# Tuning an antibody against a helix and its loops on ThiS

The antibody in this design run covered a short helix and the flanking loops of ThiS, a sulfur carrier protein, here from Verrucomicrobiae. That surface mixes acidic side chains, hydrophobic residues and exposed backbone.

The target sequence: MTITLNGKNNSTYKGPILVDEFLSILNLTEVPVLVELNGAAIKKSEFSSTNINDGAIIEIIQISAGG

The starting antibody Fv: VH: QVQLQQSGTELVMPGASVKMSCKASGYTSNREISHWVKQRPGQGLEWIGSILPRVGYVSHNEKFKGKATLTVDESSSTAYMQLSSLTSEDSAVYFCSRSHVTSPLEIYWGQGTSVTVSS VL: DIVLTQSPAILSVSPGERVSFSCRASQNVGNNLHWYQQRTNESPRLIIKYASTLESGIPSRFSGSGSGTDFTLSINSVESEDIADYYCQQQSGTTLTFGGGTKLELK

All structures were computed, and every reported effect rests on a model's assessment of the interface rather than on a measurement. Antibody residues are marked HC (heavy chain) or LC (light chain) and numbered sequentially along each chain, while unmarked residues belong to ThiS. Each variant was built on, and compared with, the best design so far, called the reference.

## 1. HC R31Q + HC T102I

This variant was expected to bind ThiS less tightly than the reference. In CDR-H1, HC R31 had formed salt bridges with D20 and E21 on the helix, while HC T102 in CDR-H3 only grazed D20 and T29. The model could not place the variant with confidence. Losing a positive charge beside acidic residues was a plausible cause, though either mutation could have contributed.

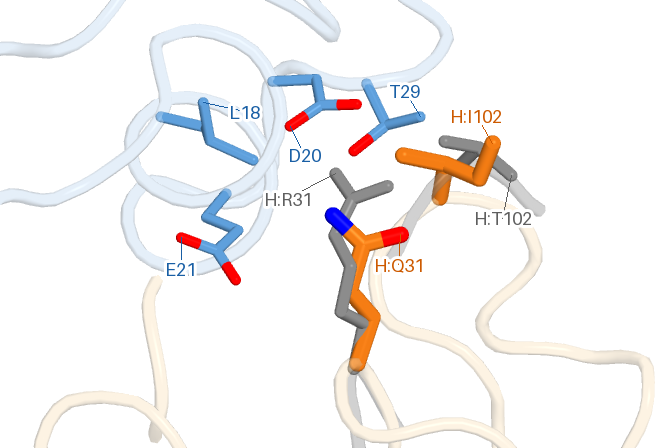
HC R31Q + HC T102I near L18, D20, E21 and T29, with old side chains in gray, new ones in orange and target residues in blue. Here and below, any dashes link polar atoms that lie close in one sampled model; the text follows the consensus of the predictions, so the two can differ.

## 2. LC Y50S

In the computational screen, LC Y50S was predicted to leave binding about unchanged. The CDR-L2 tyrosine had hydrogen-bonded to E30 and lain against it, whereas serine made no lasting contact. HC L105 now packed against E30, perhaps compensating. The reference kept its tyrosine.

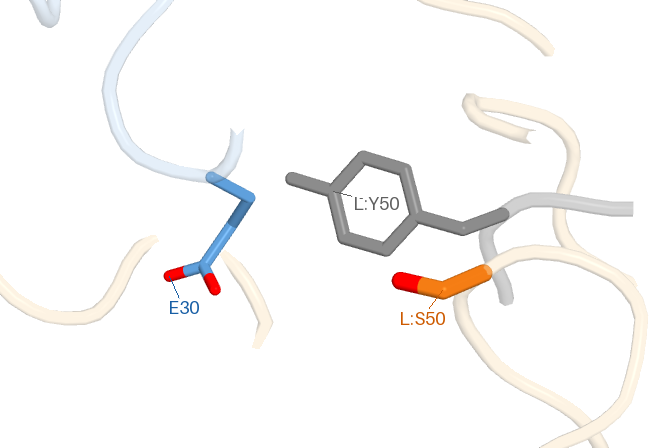
LC Y50S beside E30.

## 3. LC N32L + LC G93P

This variant showed better predicted binding. In CDR-L1, LC N32 had only brushed N27, but leucine found a hydrophobic partner in V31. In CDR-L3, proline traded the glycine's backbone hydrogen bond with N27 for packing against L26.

Nearby, LC Q91 and LC S92 gained hydrogen bonds with N27, and LC T94 paired backbone to backbone with I25. Proline may have stiffened the loop in a useful shape, although the two mutations were not tested separately. Both entered the reference.

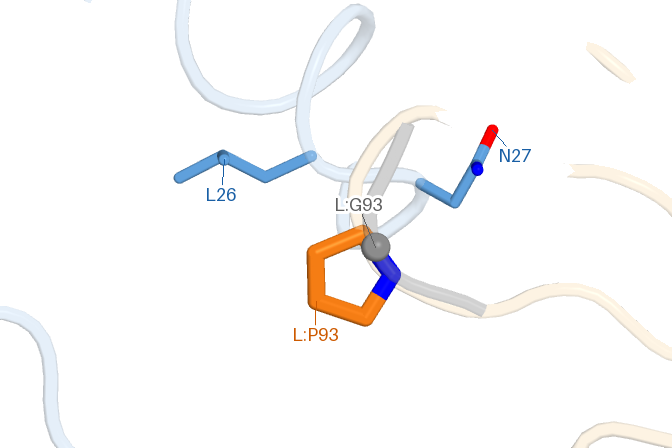
LC G93P with L26 and N27.

## 4. HC R54A + LC L96Y

These mutations reduced predicted affinity. HC R54 in CDR-H2 had lain against E21 and formed a salt bridge with it, which alanine cannot do. LC L96 in CDR-L3 had made only glancing contact with N27. No reliable binding pose emerged, leaving the lost salt bridge a suspect rather than an established cause.

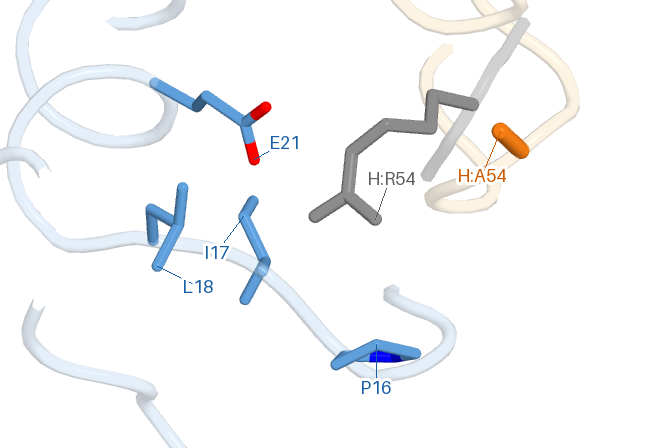
HC R54A near P16, I17, L18 and E21.

## 5. HC I33K

The HC I33K variant was expected to bind more tightly than the reference. Isoleucine in CDR-H1 had simply rested against S24, while lysine hydrogen-bonded to the S24 backbone and to N27. A long, positively charged donor plausibly suited these polar groups at the end of the helix.

The gain came despite HC L52 losing its packing with I25, HC V101 its packing with E21, and LC T94 its backbone bond with I25. The lysine was carried forward.

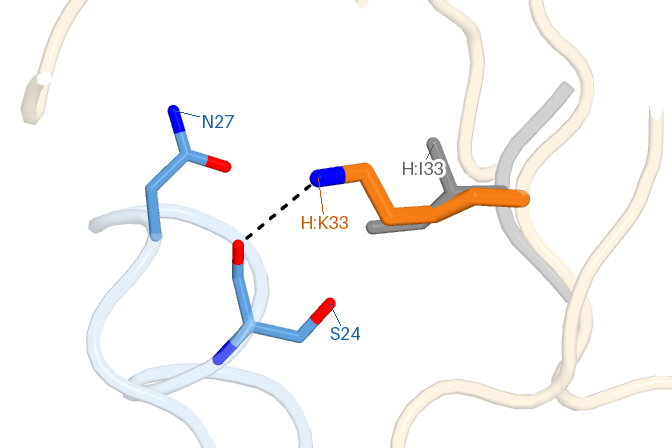
HC I33K with S24 and N27.

## 6. LC T94Y + LC L96Y

The screen predicted that this pair would strengthen binding. Both original CDR-L3 residues had sat at the fringe of N27. LC Y94 restored the backbone bond with I25 and packed against I25 and L26, while LC Y96 lay against N27 and hydrogen-bonded to it. Packing between LC P93 and L26 also registered again.

Tyrosine's broad ring and polar tip seemed well matched to this mixed surface, and both mutations were kept. LC L96Y had also been in variant 4, suggesting that the setback there came from HC R54A or the different background.

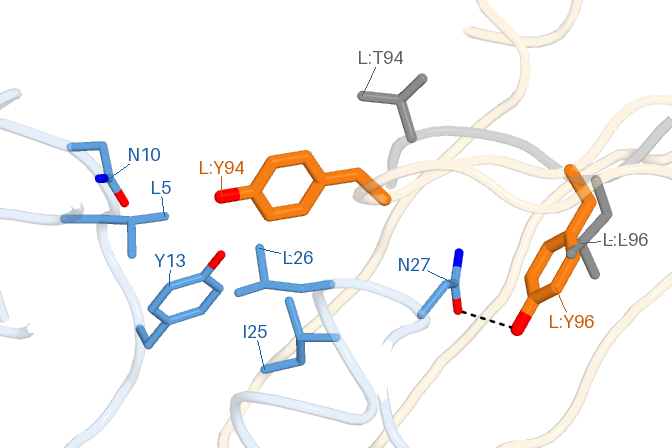
LC T94Y + LC L96Y among L5, N10, Y13, I25, L26 and N27.

## 7. HC Y57I + LC L32I

This variant showed poorer predicted binding. In CDR-H2, HC I57 touched Y13 and I17 as well as the tyrosine's partner, I25, but LC I32 largely lost the leucine's hold on V31. Hydrogen bonds also vanished from HC K33 and LC Q91 to N27, and from HC V55 to K14. The extra packing apparently could not offset those losses.

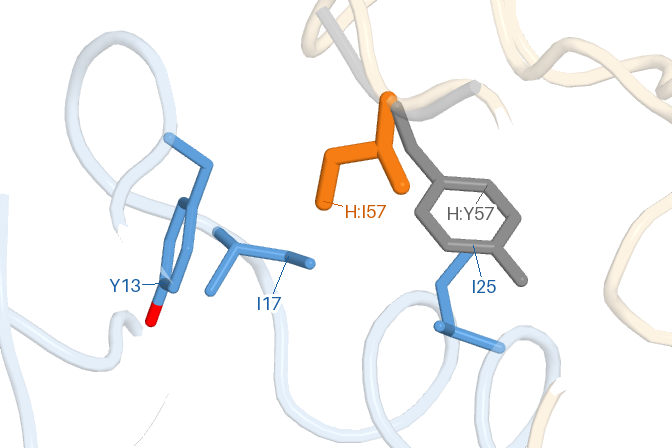
HC Y57I with Y13, I17 and I25.

## 8. HC V55I + LC P93D

These mutations sharply reduced predicted affinity. In CDR-H2, HC I55 kept the valine's backbone bond with K14 and packing against I17, and added contact with E21. LC D93 gave up the proline's packing with L26 and hardly reached N27.

HC K33 and LC Q91 lost hydrogen bonds with N27, as did LC Y50 with E30. Replacing a rigid, nonpolar residue with a charged one beside L26 seemed the likelier culprit, though it was not isolated.

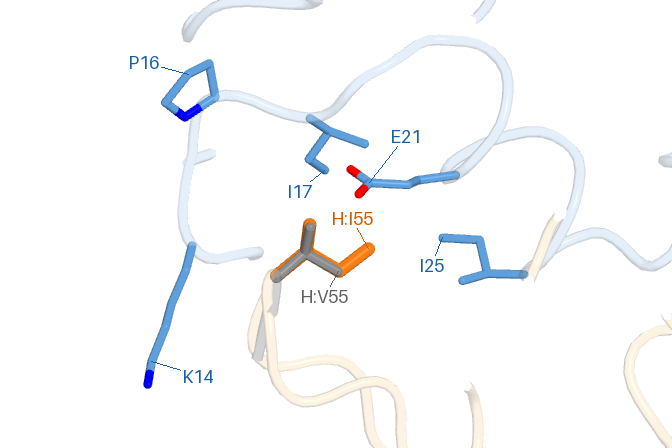
HC V55I near K14, P16, I17, E21 and I25.

## 9. LC Y50N + LC S92Y

This variant was expected to bind much less tightly than the reference. LC N50 scarcely reached E30, and HC L105 again packed there instead. LC Y92 exchanged the serine's backbone bond with N27 for packing against L28 and V31 and a hydrogen bond with Q62. LC Q91 also lost its bond to the N27 backbone.

Since shrinking LC Y50 had been tolerated earlier, the bulky new tyrosine may have disturbed the grip on N27.

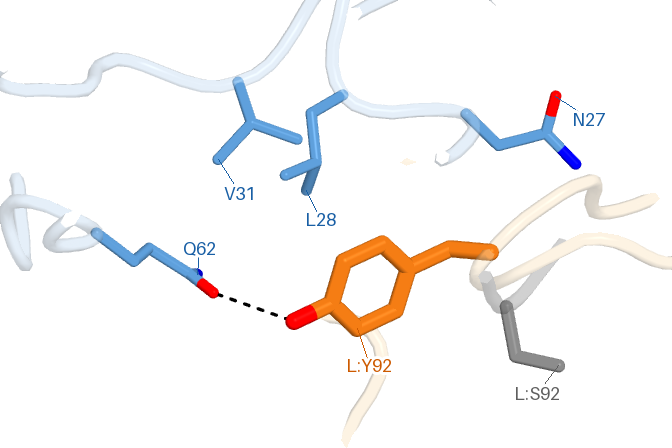
LC S92Y with N27, L28, V31 and Q62.

## 10. HC R54N + LC P93M

In the screen, this pair was predicted to weaken binding. HC N54 reached E21, but with a neutral hydrogen bond in place of arginine's salt bridge and packing. LC M93 still packed against L26, while neighboring LC Y94 lost its backbone bond with I25. The missing charge, a more flexible loop, or both could have been responsible.

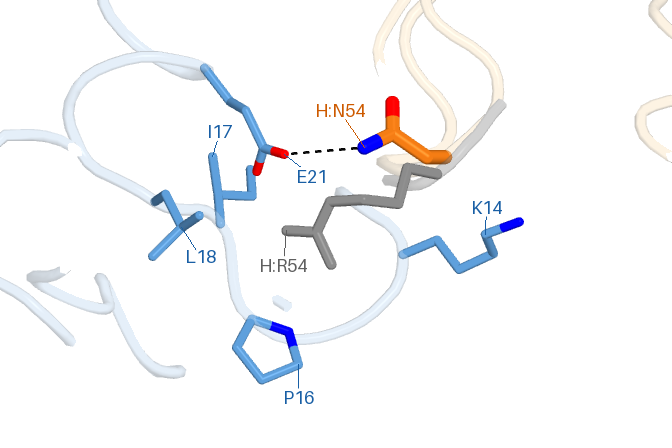
HC R54N near K14, P16, I17, L18 and E21.

## 11. HC V101A

The HC V101A variant showed far poorer predicted binding. Valine in CDR-H3 had packed against S24 while its backbone hydrogen-bonded to T29. Alanine kept that bond and added a backbone bond with S24, but lost the packing. The nonpolar bulk apparently mattered more than the new hydrogen bond.

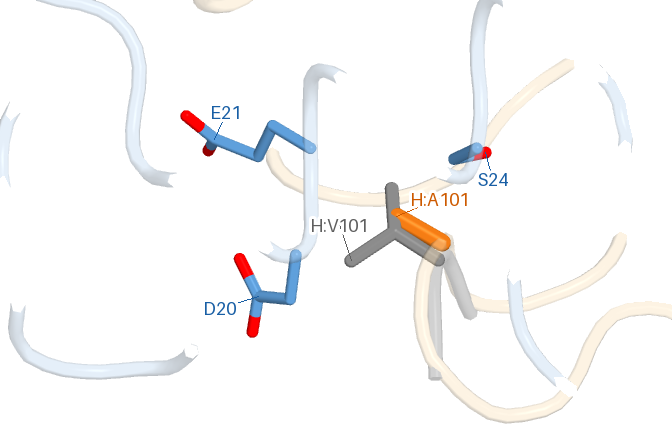
HC V101A near D20, E21 and S24.

## 12. HC V55P + HC T102N

These mutations greatly reduced predicted affinity. HC P55 packed against I17 and I25 but lost the backbone bond with K14, consistent with proline having no amide hydrogen to donate. HC N102 hydrogen-bonded to D20, where threonine had packed, and LC P93 lost contact with L26. The broken backbone pairing was a plausible cause, but the effects could not be separated.

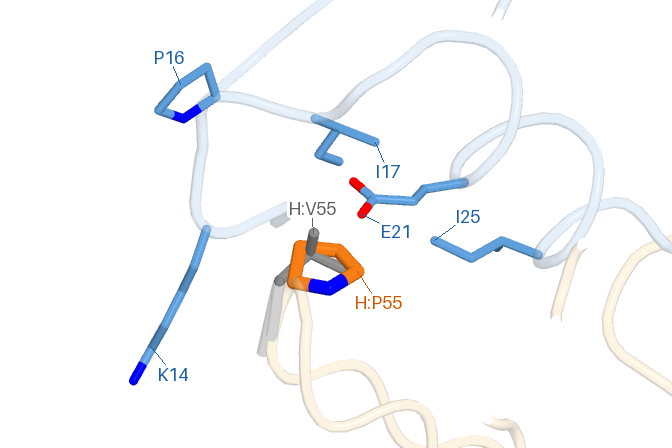
HC V55P with K14, P16, I17, E21 and I25.

## 13. HC V101T

The HC V101T variant was expected to bind far less tightly than the reference. Threonine kept both the S24 packing and the backbone bond with T29, so the contacts did not explain the drop. It resembles valine in shape but swaps a methyl for a hydroxyl, which may have been costly to bury. Together with the alanine result, this suggested a need for both bulk and nonpolar character.

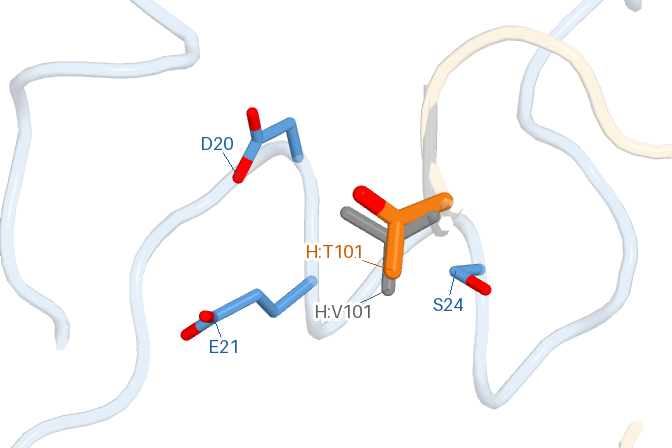
HC V101T near D20, E21 and S24.

## 14. HC R31H

The screen predicted that HC R31H would weaken binding substantially. Arginine's salt bridges with D20 and E21 gave way to a hydrogen bond with E21 alone. Histidine is shorter and mostly uncharged at neutral pH, so this single mutation supported the idea from variant 1 that the acidic patch favored a long, positive side chain.

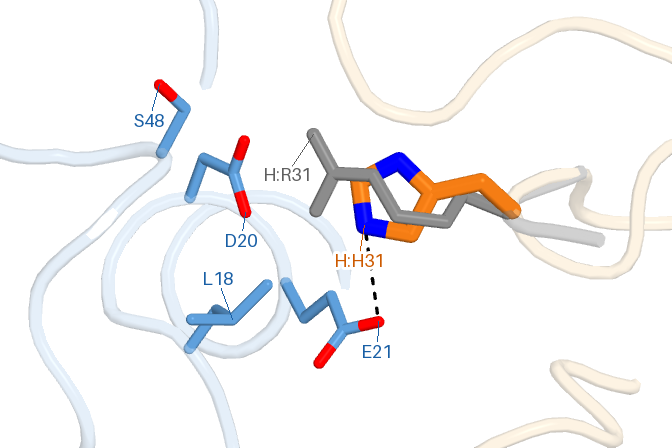
HC R31H near L18, D20, E21 and S48.

## 15. HC L105P + LC Y96H

This variant showed much poorer predicted binding. HC L105 in CDR-H3 had only skimmed E30, and proline made no consistent contact. LC H96 lost the tyrosine's hydrogen bond and packing with N27, while bonds from LC Y50 to E30 and LC Q91 to N27 also disappeared. Histidine may have been too short, or proline may have reshaped CDR-H3.

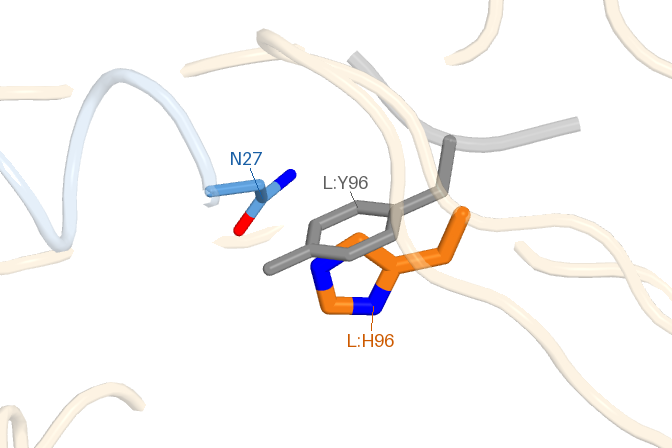
LC Y96H beside N27.

## 16. LC L32Y + LC Y50F

These mutations lowered predicted affinity. LC Y32 packed against V31 as leucine had, and LC F50 stayed against E30 but lacked the hydroxyl for a hydrogen bond. That bond had been dispensable in variant 2, so a poorer fit of the larger ring at V31 was also possible.

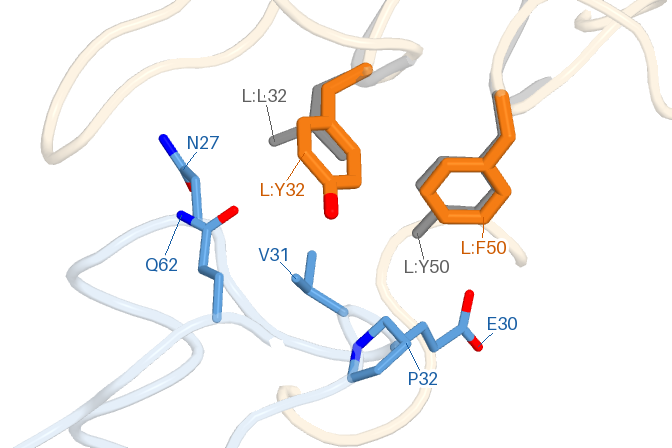
LC L32Y + LC Y50F near N27, E30, V31, P32 and Q62.

## 17. LC Y94F + LC Y96R

This variant was expected to bind much less tightly than the reference. LC F94 preserved the tyrosine's contacts with I25 and L26. LC R96, however, lost hold of N27, and HC K33 lost its hydrogen bond there too. This pointed toward the arginine, perhaps through repulsion with the lysine, although neither mutation was tested alone.

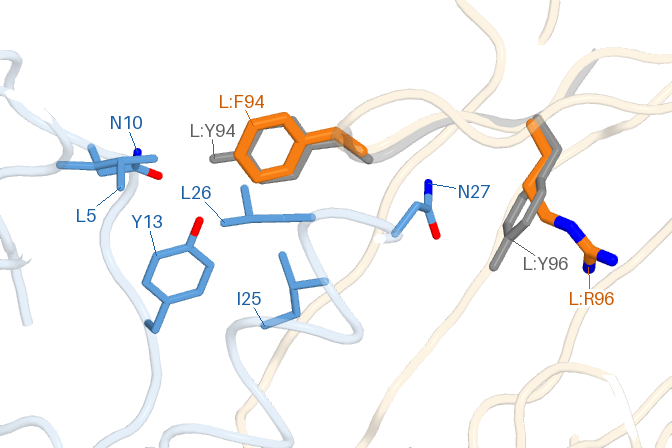
LC Y94F + LC Y96R among L5, N10, Y13, I25, L26 and N27.

## The final design

Variant 6 was the best overall, carrying HC I33K + LC N32L + LC G93P + LC T94Y + LC L96Y. Its predicted binding was far better than that of the starting antibody, with moderate confidence in the modelled interface.

Its sequence: VH: QVQLQQSGTELVMPGASVKMSCKASGYTSNREKSHWVKQRPGQGLEWIGSILPRVGYVSHNEKFKGKATLTVDESSSTAYMQLSSLTSEDSAVYFCSRSHVTSPLEIYWGQGTSVTVSS VL: DIVLTQSPAILSVSPGERVSFSCRASQNVGNLLHWYQQRTNESPRLIIKYASTLESGIPSRFSGSGSGTDFTLSINSVESEDIADYYCQQQSPYTYTFGGGTKLELK

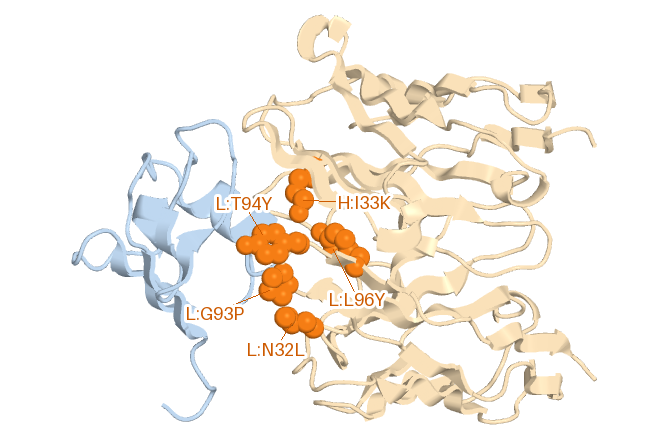
The whole final complex, with ThiS in pale blue, the antibody in pale orange and side chains that differ from the start as orange spheres.

## What ThiS wants from a binder

The predictions favored long, positive side chains at the helix: HC R31 facing D20 and E21, HC R54 facing E21, and HC K33 reaching S24 and N27. They also favored nonpolar valine at HC 101, against S24. The evidence for HC R31, HC K33 and HC V101 was clearest because each position was tested alone.

Around N27, the preferred arrangement was a hydrogen-bond network involving LC Q91, LC Y96 and the CDR-L3 backbone. Beside it, LC P93 and an aromatic ring at LC 94 covered the I25 and L26 patch, while LC L32 met V31. HC V55 supplied backbone pairing with K14. LC Y50 was replaceable by serine, at least in the starting design.

The predictions argued against removing the positive charges or making HC 101 smaller or more polar. More tentatively, from paired mutations, they disfavored proline at HC 55, bulk at LC 92 and charge at LC 93 or LC 96. New contacts elsewhere did not make up for a weakened network around N27.